# A nanobody against a bacterial GIY-YIG domain

The site on this bacterial GIY-YIG domain-containing protein poses a mixed chemical problem. Exposed strands and neighbouring helices present aromatic and aliphatic side chains among charged groups and backbone hydrogen-bonding partners. A binder has to cover the greasy parts while compensating any polar group it takes away from water.

Target sequence: MAEEKTWWLYIVETESGKLYTGITTDVDRRFHEHFDKNNSRGAKFFRSDPAKAVVYTEPCVDRADASKREYVVKKMSRLKKTQMIAGT

Starting nanobody: QVQLVESGGGLVQAGGTLKLSCAASGSISSFLDIAWYRQAPGKQRELVASINKNGMTFYADSVKGRFTISKDNAENTLYLRMNSLKPEDTAVYYCKAMRAEGGGIYTYWGQGTQVTVSS

The two are predicted to dock like this:
């Protein structure tokens, strides 16, 4: 086995200021999929509320860890997410 | 726009130590993430270690306990201290930064610095 891909948890802010949480092995590629209006691989979440910017990234040990972390972050209140993004 | 310049690579015997530096031309405190990657001959480039905006660090399993990533925001410099080096660590090491700018992410790569670990 040569190498394992790193999993990332990330948060995208939308044009309306909503926060979308996802996981991926490549944040740059995944964000551009969400951002590109013509790319069907982007999440449906962004069809009515365009992706604006990645505001947070966090590496995870593996896919299972990333999935657990994604679940936790998605259940956070907006205040808690905002504090995590700002580093407070 | 951001320039990243790696230094500190070289030839070292197995078991040895090296410290890599990555000097950034801009403020590193604004980066979402700044990281070390490496590419060995015939292999794909892989993440070695990263540090995010909040100071959270990540290490590939192959380097945990041997490598330490750190940054100095005042000097806009990223470091990788590599202890207990193995021949398998031989690679070109690259600095990478991700910065959020209006409407996207910008990814910046350095030119790389060669690390060679002899047995």
């Amino acid at each position: 086995m040569a190498e394992e891909k790193t999993w990332w948890l990330y948060i995208v802010e939308t044009e309306s200021g909503k926060l979308y949480t996802g996981i991926t092995t490549d944040v740059d590629r995944r964000f551009h999929e969400h951002f590109d209006k013509n790319n069907s691989r982007g999440a449906k979440f962004f069809r009515s509320d365009p992706a604006k910017a990645v505001v947070y990234t966090e590496p995870c040990v593996d896919r299972a860890d990333a999935s657990k972390r994604e679940y936790v972050v998605k259940k956070m209140s907006r205040l808690k997410k905002t504090q995590m993004i700002a580093g407070t | 726009q951001v320039q990243l310049v790696e230094s500190g690579g070289g030839l070292v015997q197995a078991g040895g130590t090296l410290k890599l530096s990555c000097a950034a031309s801009g403020s590193i405190s604004s980066f979402l993430d700044i990281a070390w990657y490496r590419q060995a001959p015939g292999k794909q480039r892989e993440l070695v270690a990263s540090i995010n905006k909040n100071g959270m660090t990540f290490y590939a399993d192959s380097v945990k306990g041997r490598f330490t990533i750190s940054k100095d925001n005042a000097e806009n410099t990223l470091y990788l201290r590599m202890n207990s080096l193995k021949p398998e660590d031989t690679a070109v090491y690259y600095c990478k930064a991700m910065r959020a700018e209006g409407g996207g992410i910008y990814t910046y790569w350095g030119q790389g610095t060669q690390v060679t670990v002899s047995s």

Numbering is sequential along each chain and follows no antibody scheme. All structures and outcomes here are computational predictions, and none has been checked by experiment.

In the starting model, binder L32 and D33 in CDR1 rest on the target's strands. CDR2 hydrogen-bonds to the target backbone and covers the region around target E58 and P59, while CDR3 reaches target F31. From the framework, binder L47 contacts target T6, and binder E46 and D61 sit near the like charges of target E3 and E4. Each step alters the running best and is compared with it.

## The target's strands and adjoining helix

Step 1 makes T107R in CDR3, and the variant is predicted to bind worse. The threonine only grazes target D28, and with arginine the complex has no reliable pose. An acidic neighbour might seem to invite a positive charge, but the contacts do not explain why this one is unfavorable.

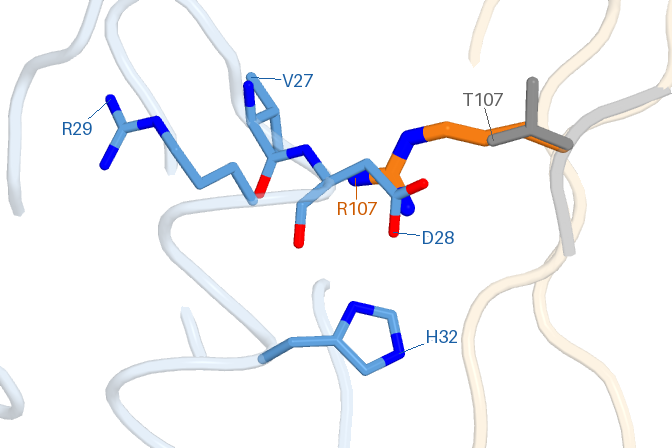
T107R laid onto the earlier design's pose near target V27, D28 and R29, with the old side chain gray, the new one orange and target residues blue. Only one of the repeated predictions is pictured each time, with dashes for its possible hydrogen bonds; a bond that most other predictions lack is treated as absent in the text.

Step 2 combines L32Y, N52S and I105S, one in each CDR, and the modelled interface deteriorates. Originally, binder L32 lies against target V54 and V55, binder N52 hydrogen-bonds to the backbone of target T57, and binder I105 covers target F31 and V54. The variant cannot be placed with confidence. Disturbed hydrophobic packing or a shortened hydrogen-bond partner could be responsible, but the effects cannot be separated.

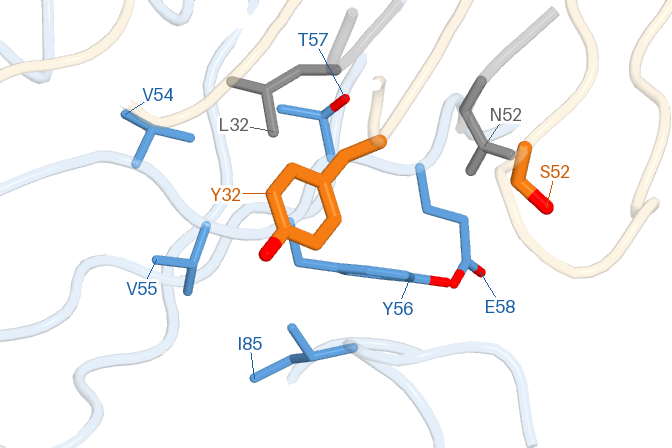
L32Y and N52S beside the target strand from V54 to E58.

In step 3, L32N, F58V and G103M together give a poorer predicted binder, again without a dependable pose. Asparagine puts a polar amide where leucine meets the target's valines, and valine shrinks the CDR2 side chain covering target T6, P59 and C60. Methionine adds bulk where glycine skims target F31, F35 and K52. No single substitution can be blamed.

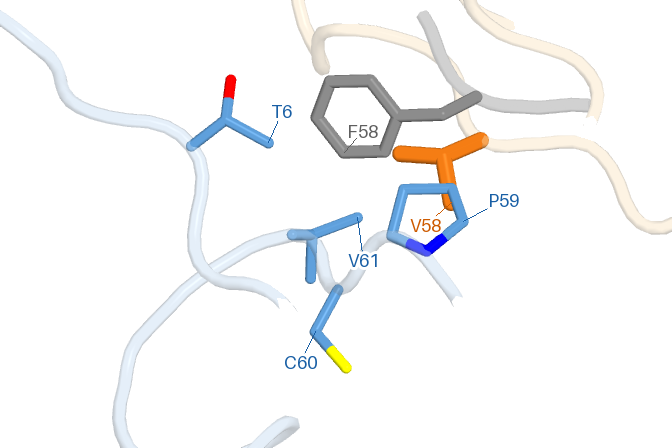
F58V near target T6, P59, C60 and V61.

Step 4 reverses a CDR1 charge with D33K, which is expected to hurt. The aspartate sits against target W8, whereas the lysine variant has no settled placement. Lysine can pair well with an aromatic ring, so the result may reflect too little room or a need for the short carboxylate.

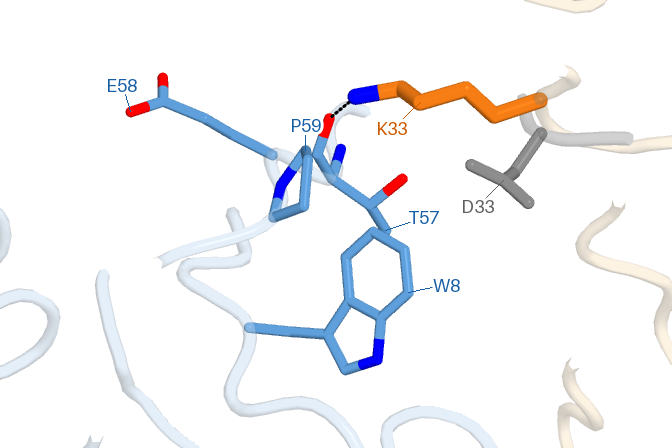
D33K beside target W8, T57, E58 and P59.

## The margins of the site and its hydrophobic patch

Step 5 tries G103F in CDR3 and scores about level with the running best. Where glycine brushes target F31, F35 and K52, phenylalanine settles against F35, and binder M98 picks up contact with target T57. The added aromatic contact brings no net predicted gain and is not kept.

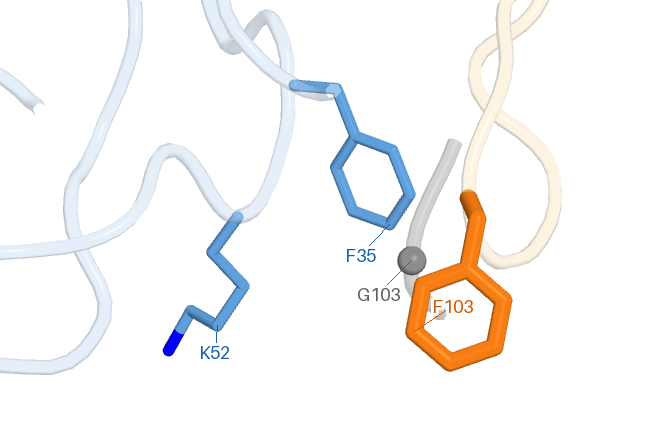
G103F with target F35 and K52.

With N54F in step 6, the design is inferior by the score. This CDR2 asparagine hydrogen-bonds to the backbone of target M84, and its replacement leaves the pose uncertain. Phenylalanine cannot make that bond and needs more space, either of which could account for the loss.

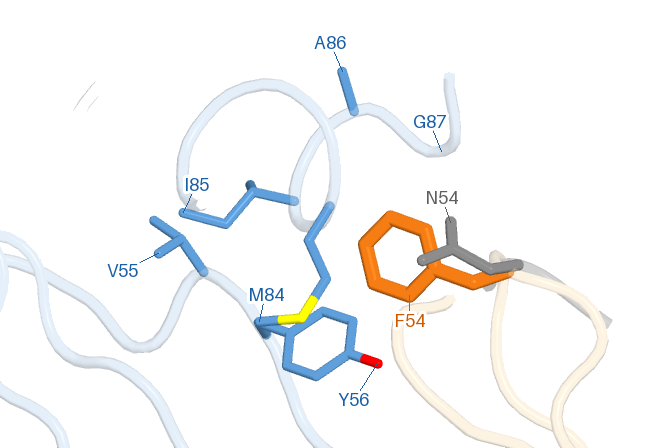
N54F laid onto the earlier design's pose near target Y56, M84 and I85.

Step 7, G103N, leaves predicted binding essentially unchanged. Asparagine rests on target F35, as phenylalanine does. Since a polar amide and an aromatic ring fare like glycine, side-chain contact here probably contributes little.

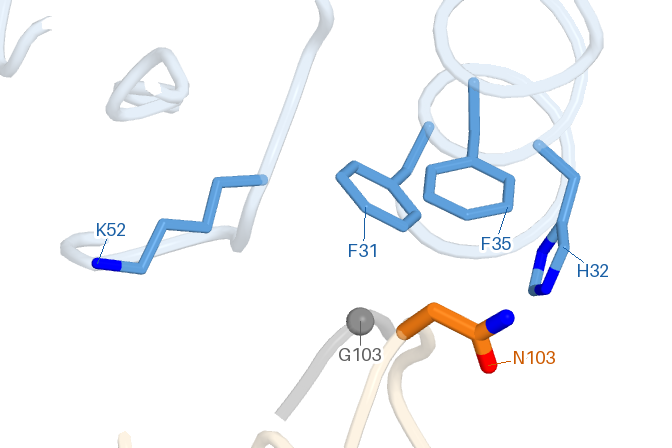
G103N near target F31, H32, F35 and K52.

Step 8 introduces T57A in the binder's CDR2, with no appreciable effect on the score. Neither threonine nor alanine holds a lasting contact with the target, which fits the result. Binder M98 again meets the target's own T57, without evident benefit.

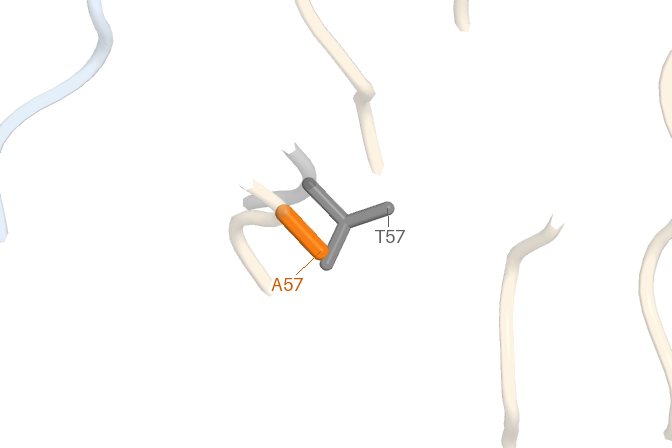
Binder T57A, with no target residue close enough to be drawn.

Step 9 pairs I105L with T107K, and the modelled interface is about as good as before. Isoleucine covers target F31 and V54, while leucine shifts to V27 and D28. Lysine exchanges threonine's glancing contact with target D28 for a salt bridge to target D26. The effects may be small or may cancel, and neither substitution is kept. Positive charge at binder position 107 is thus tolerated in at least this combination.

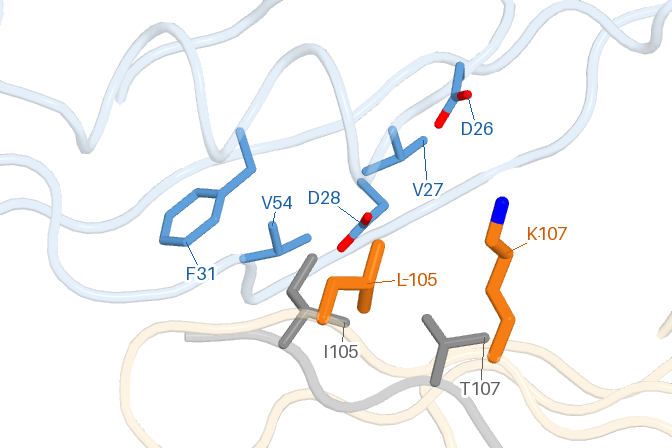
I105L and T107K among target D26, V27, D28, F31 and V54.

Step 10, L32R with I105V, is predicted to bind worse and yields no trustworthy pose. Arginine brings a charge to the leucine's place on target V54 and V55, and valine shortens the side chain covering F31 and V54. All three variants that replace binder L32 lose ground, suggesting that leucine matters, though each carries other substitutions. The starting design remains the running best.

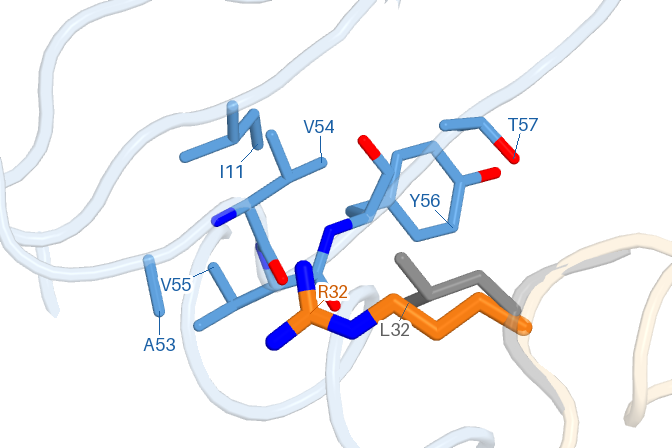
L32R laid onto the earlier design's pose near target V54, V55, Y56 and T57.

## Around target E58, W8 and P59

Step 11 makes M56R in CDR2, and the modelled interface improves. Methionine simply lies against target E58. Arginine preserves that packing and adds a salt bridge to the same glutamate, while binder K53 gains a hydrogen bond to the backbone of target V55. The charge pairing apparently outweighs any repulsion from nearby target R69. M56R enters the running best.

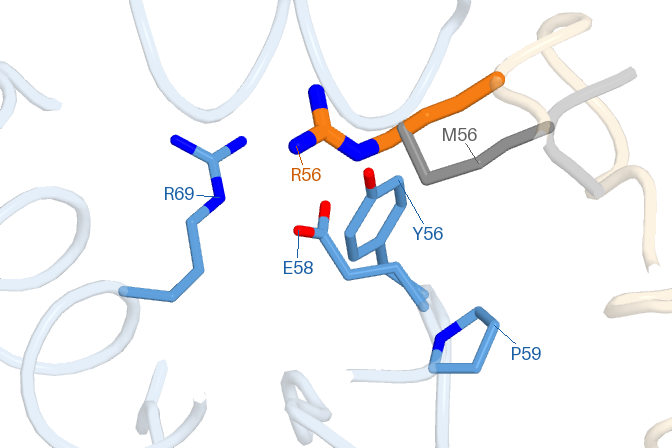
M56R with target Y56, E58, P59 and R69.

In step 12, M98R in CDR3 produces a better predicted binder. Methionine contacts target W8 and T57, and arginine retains only W8. Elsewhere, binder L32 gains packing against target Y56, binder D33 hydrogen-bonds to target T57, and binder K53 bonds to the backbone of target I85. The benefit may therefore come from closer seating of the neighbouring loops. M98R is carried forward.

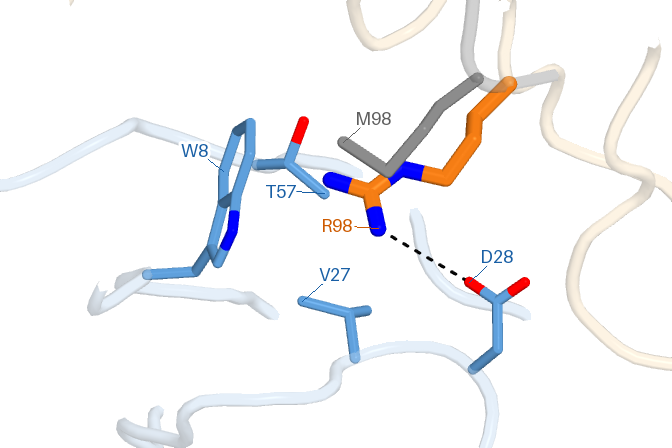
M98R among target W8, V27, D28 and T57.

Step 13 tests K53R in CDR2, which is expected neither to help nor to hurt. Both side chains hydrogen-bond to the backbone of target I85, although arginine loses lysine's packing against that residue. Either long donor seems adequate, and lysine stays in the running best.

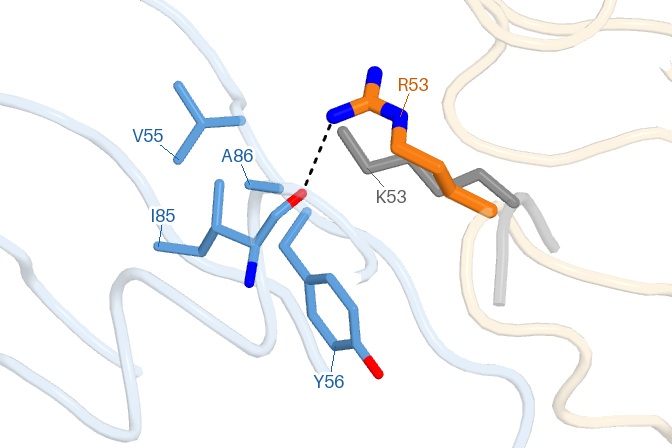
K53R near target V55, Y56, I85 and A86.

Step 14, F58K, also makes little difference to predicted binding. Phenylalanine now covers target T6, P59 and V61. Lysine keeps contact with P59 and hydrogen-bonds to the backbone of V61, perhaps making up for the lost packing. The substitution is not adopted, but an aromatic ring looks dispensable here.

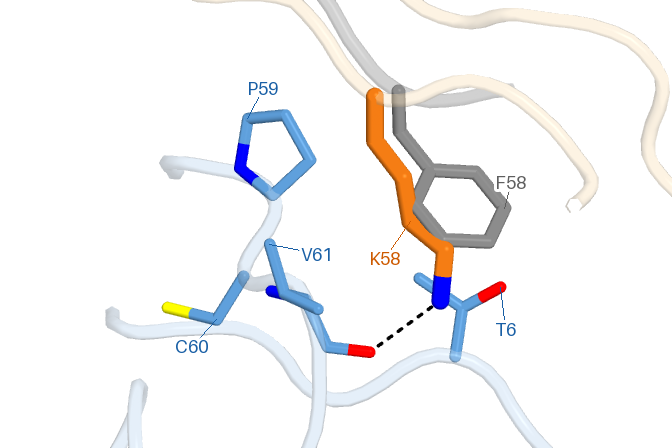
F58K beside target T6, P59, C60 and V61.

## The CDR3 tip and the CDR2 face

Step 15 replaces two CDR3 glycines through G102I and G104Y, and the result is superior by the score. Isoleucine turns a marginal contact with target K52 into packing, plausibly along the lysine's hydrocarbon stem. At binder position 104, glycine skims target F31 and K52, and tyrosine only skims F31. Removing glycines could also stiffen the loop, so the credit cannot be divided. Both substitutions join the running best.

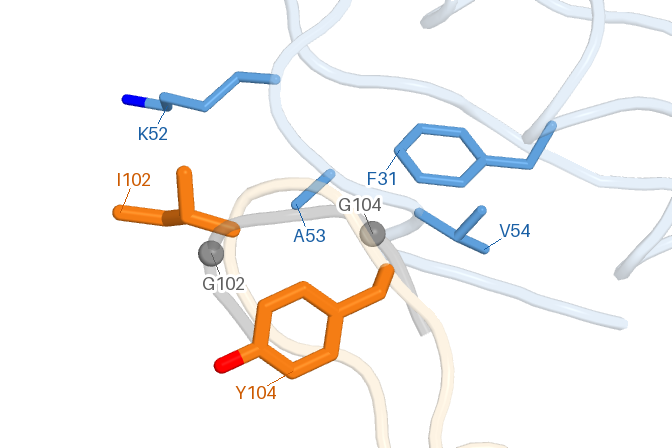
G102I and G104Y near target F31, K52, A53 and V54.

Step 16 follows with Y104R, and the modelled interface holds roughly steady. Arginine, like tyrosine, hardly reaches target F31. This suggests that the previous gain does not depend on the aromatic ring, though the tyrosine is retained.

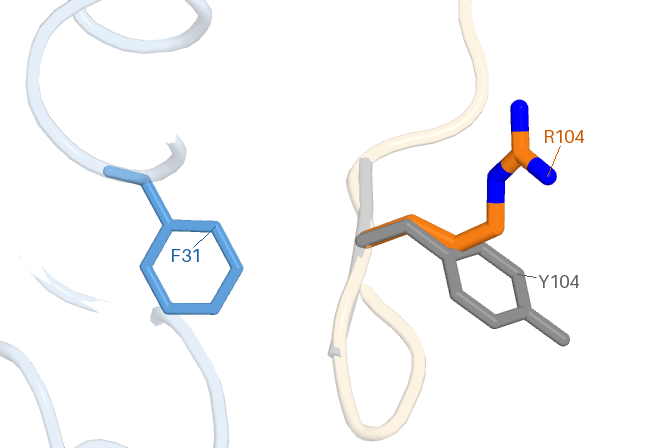
Y104R next to target F31.

Step 17 combines K53R, F58A and E101S, and the design is predicted to bind better. Arginine keeps the hydrogen bond to the backbone of target I85 but gives up lysine's packing there and its bond to V55. Alanine contacts only target P59, where phenylalanine also reaches C60 and V61. Serine, like the glutamate it replaces, stays at the fringe of target K52 and A53.

Elsewhere, binder S50 gains packing on target W8 and binder N52 on target E58, while binder T107 loses a hydrogen bond to target D28. Removing the bulky ring may let CDR2 sit closer, but that substitution is not isolated, and K53R alone is neutral in an earlier background. All three are carried forward.

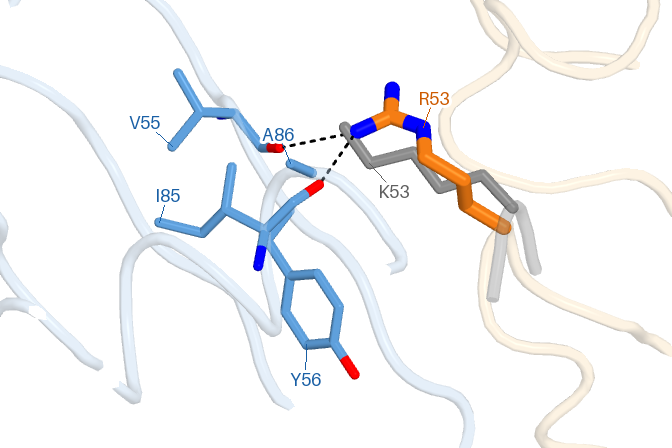
K53R with target V55, Y56, I85 and A86.

Step 18 makes R98Q and I102T, and the modelled interface deteriorates sharply. In the running best, binder R98 forms a salt bridge with target D28, whereas neutral glutamine finds no stable partner. Threonine still rests on target K52, as isoleucine does. Binder S50 also loses its packing on target W8, and binder I105 its packing on target F31. The missing salt bridge is the likelier cause, although the threonine may contribute.

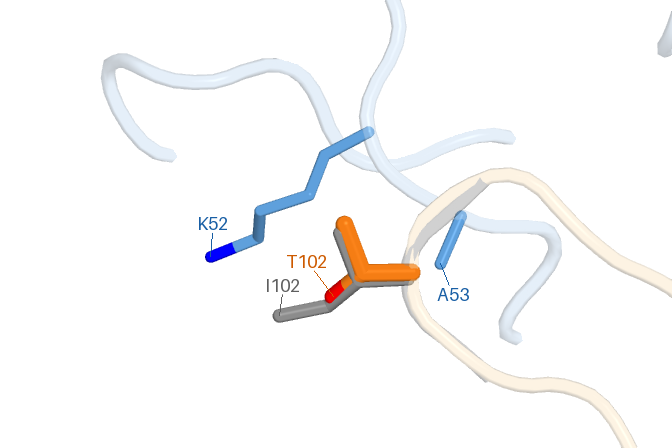
I102T beside target K52 and A53.

Step 19 pairs A58F with R98Q and gives a far poorer predicted binder. Phenylalanine extends alanine's contact with target P59 to C60 and V61, while glutamine again forfeits the salt bridge to target D28. The hydrogen bonds from binder D33 and the backbone of binder L32 to target T57 disappear, as does the packing of binder S50 on target W8. R98Q is common to both large losses, which points to the arginine as an anchor, though glutamine is never tested alone.

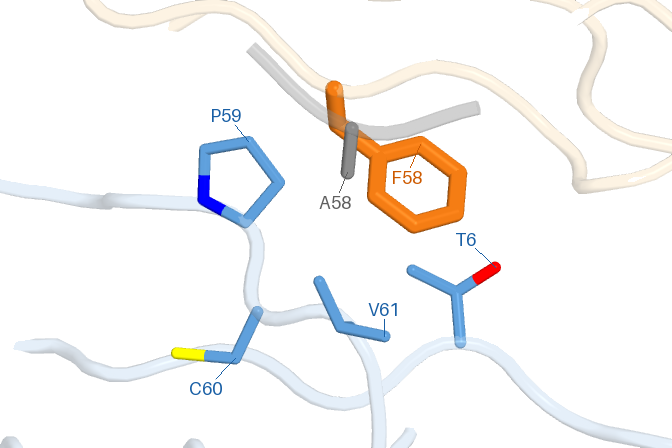
A58F near target T6, P59, C60 and V61.

## The assembled interface

The best design overall comes from step 17 and is predicted to bind far better than the start, with a confidently modelled interface. It carries K53R, M56R, F58A, M98R, E101S, G102I and G104Y.

Final nanobody: QVQLVESGGGLVQAGGTLKLSCAASGSISSFLDIAWYRQAPGKQRELVASINRNGRTAYADSVKGRFTISKDNAENTLYLRMNSLKPEDTAVYYCKARRASIGYIYTYWGQGTQVTVSS

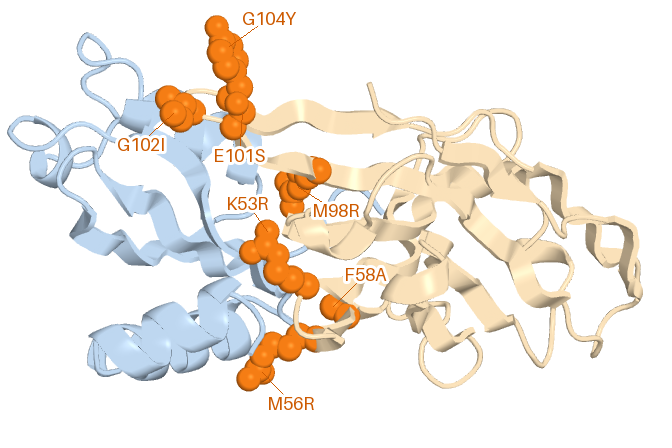
The whole final complex, with the target pale blue, the binder pale orange and the side chains that differ from the start as orange spheres.

## What this target wants

The predictions favor a hydrophobic and hydrogen-bonded core with basic side chains reaching the target's acids. Arginines at binder positions 56 and 98 pair with target E58 and D28, and each is expected to help when introduced alone. Binder L32 supplies aliphatic cover for the target strand from V54 to T57, I105 covers target V27, F31 and V54, and I102 lies along target K52.

Short polar side chains suit the strand and its surroundings. Binder D33 and N52 hydrogen-bond to target T57, N52 and N54 to target Y56, and N54 to the backbone of M84. Lysine or arginine at binder position 53 serves the backbone of target I85. Alanine suffices at binder position 58, beside S50 on target W8 and P59, while binder positions 57, 103 and 104 tolerate the alternatives tried singly.

The predictions argue against lysine at binder position 33, phenylalanine at 54 and arginine at 107. With less certainty, because those substitutions come in combinations, they also discourage replacing binder L32 with a polar, charged or aromatic residue, shrinking I105, or removing the positive charge of R98.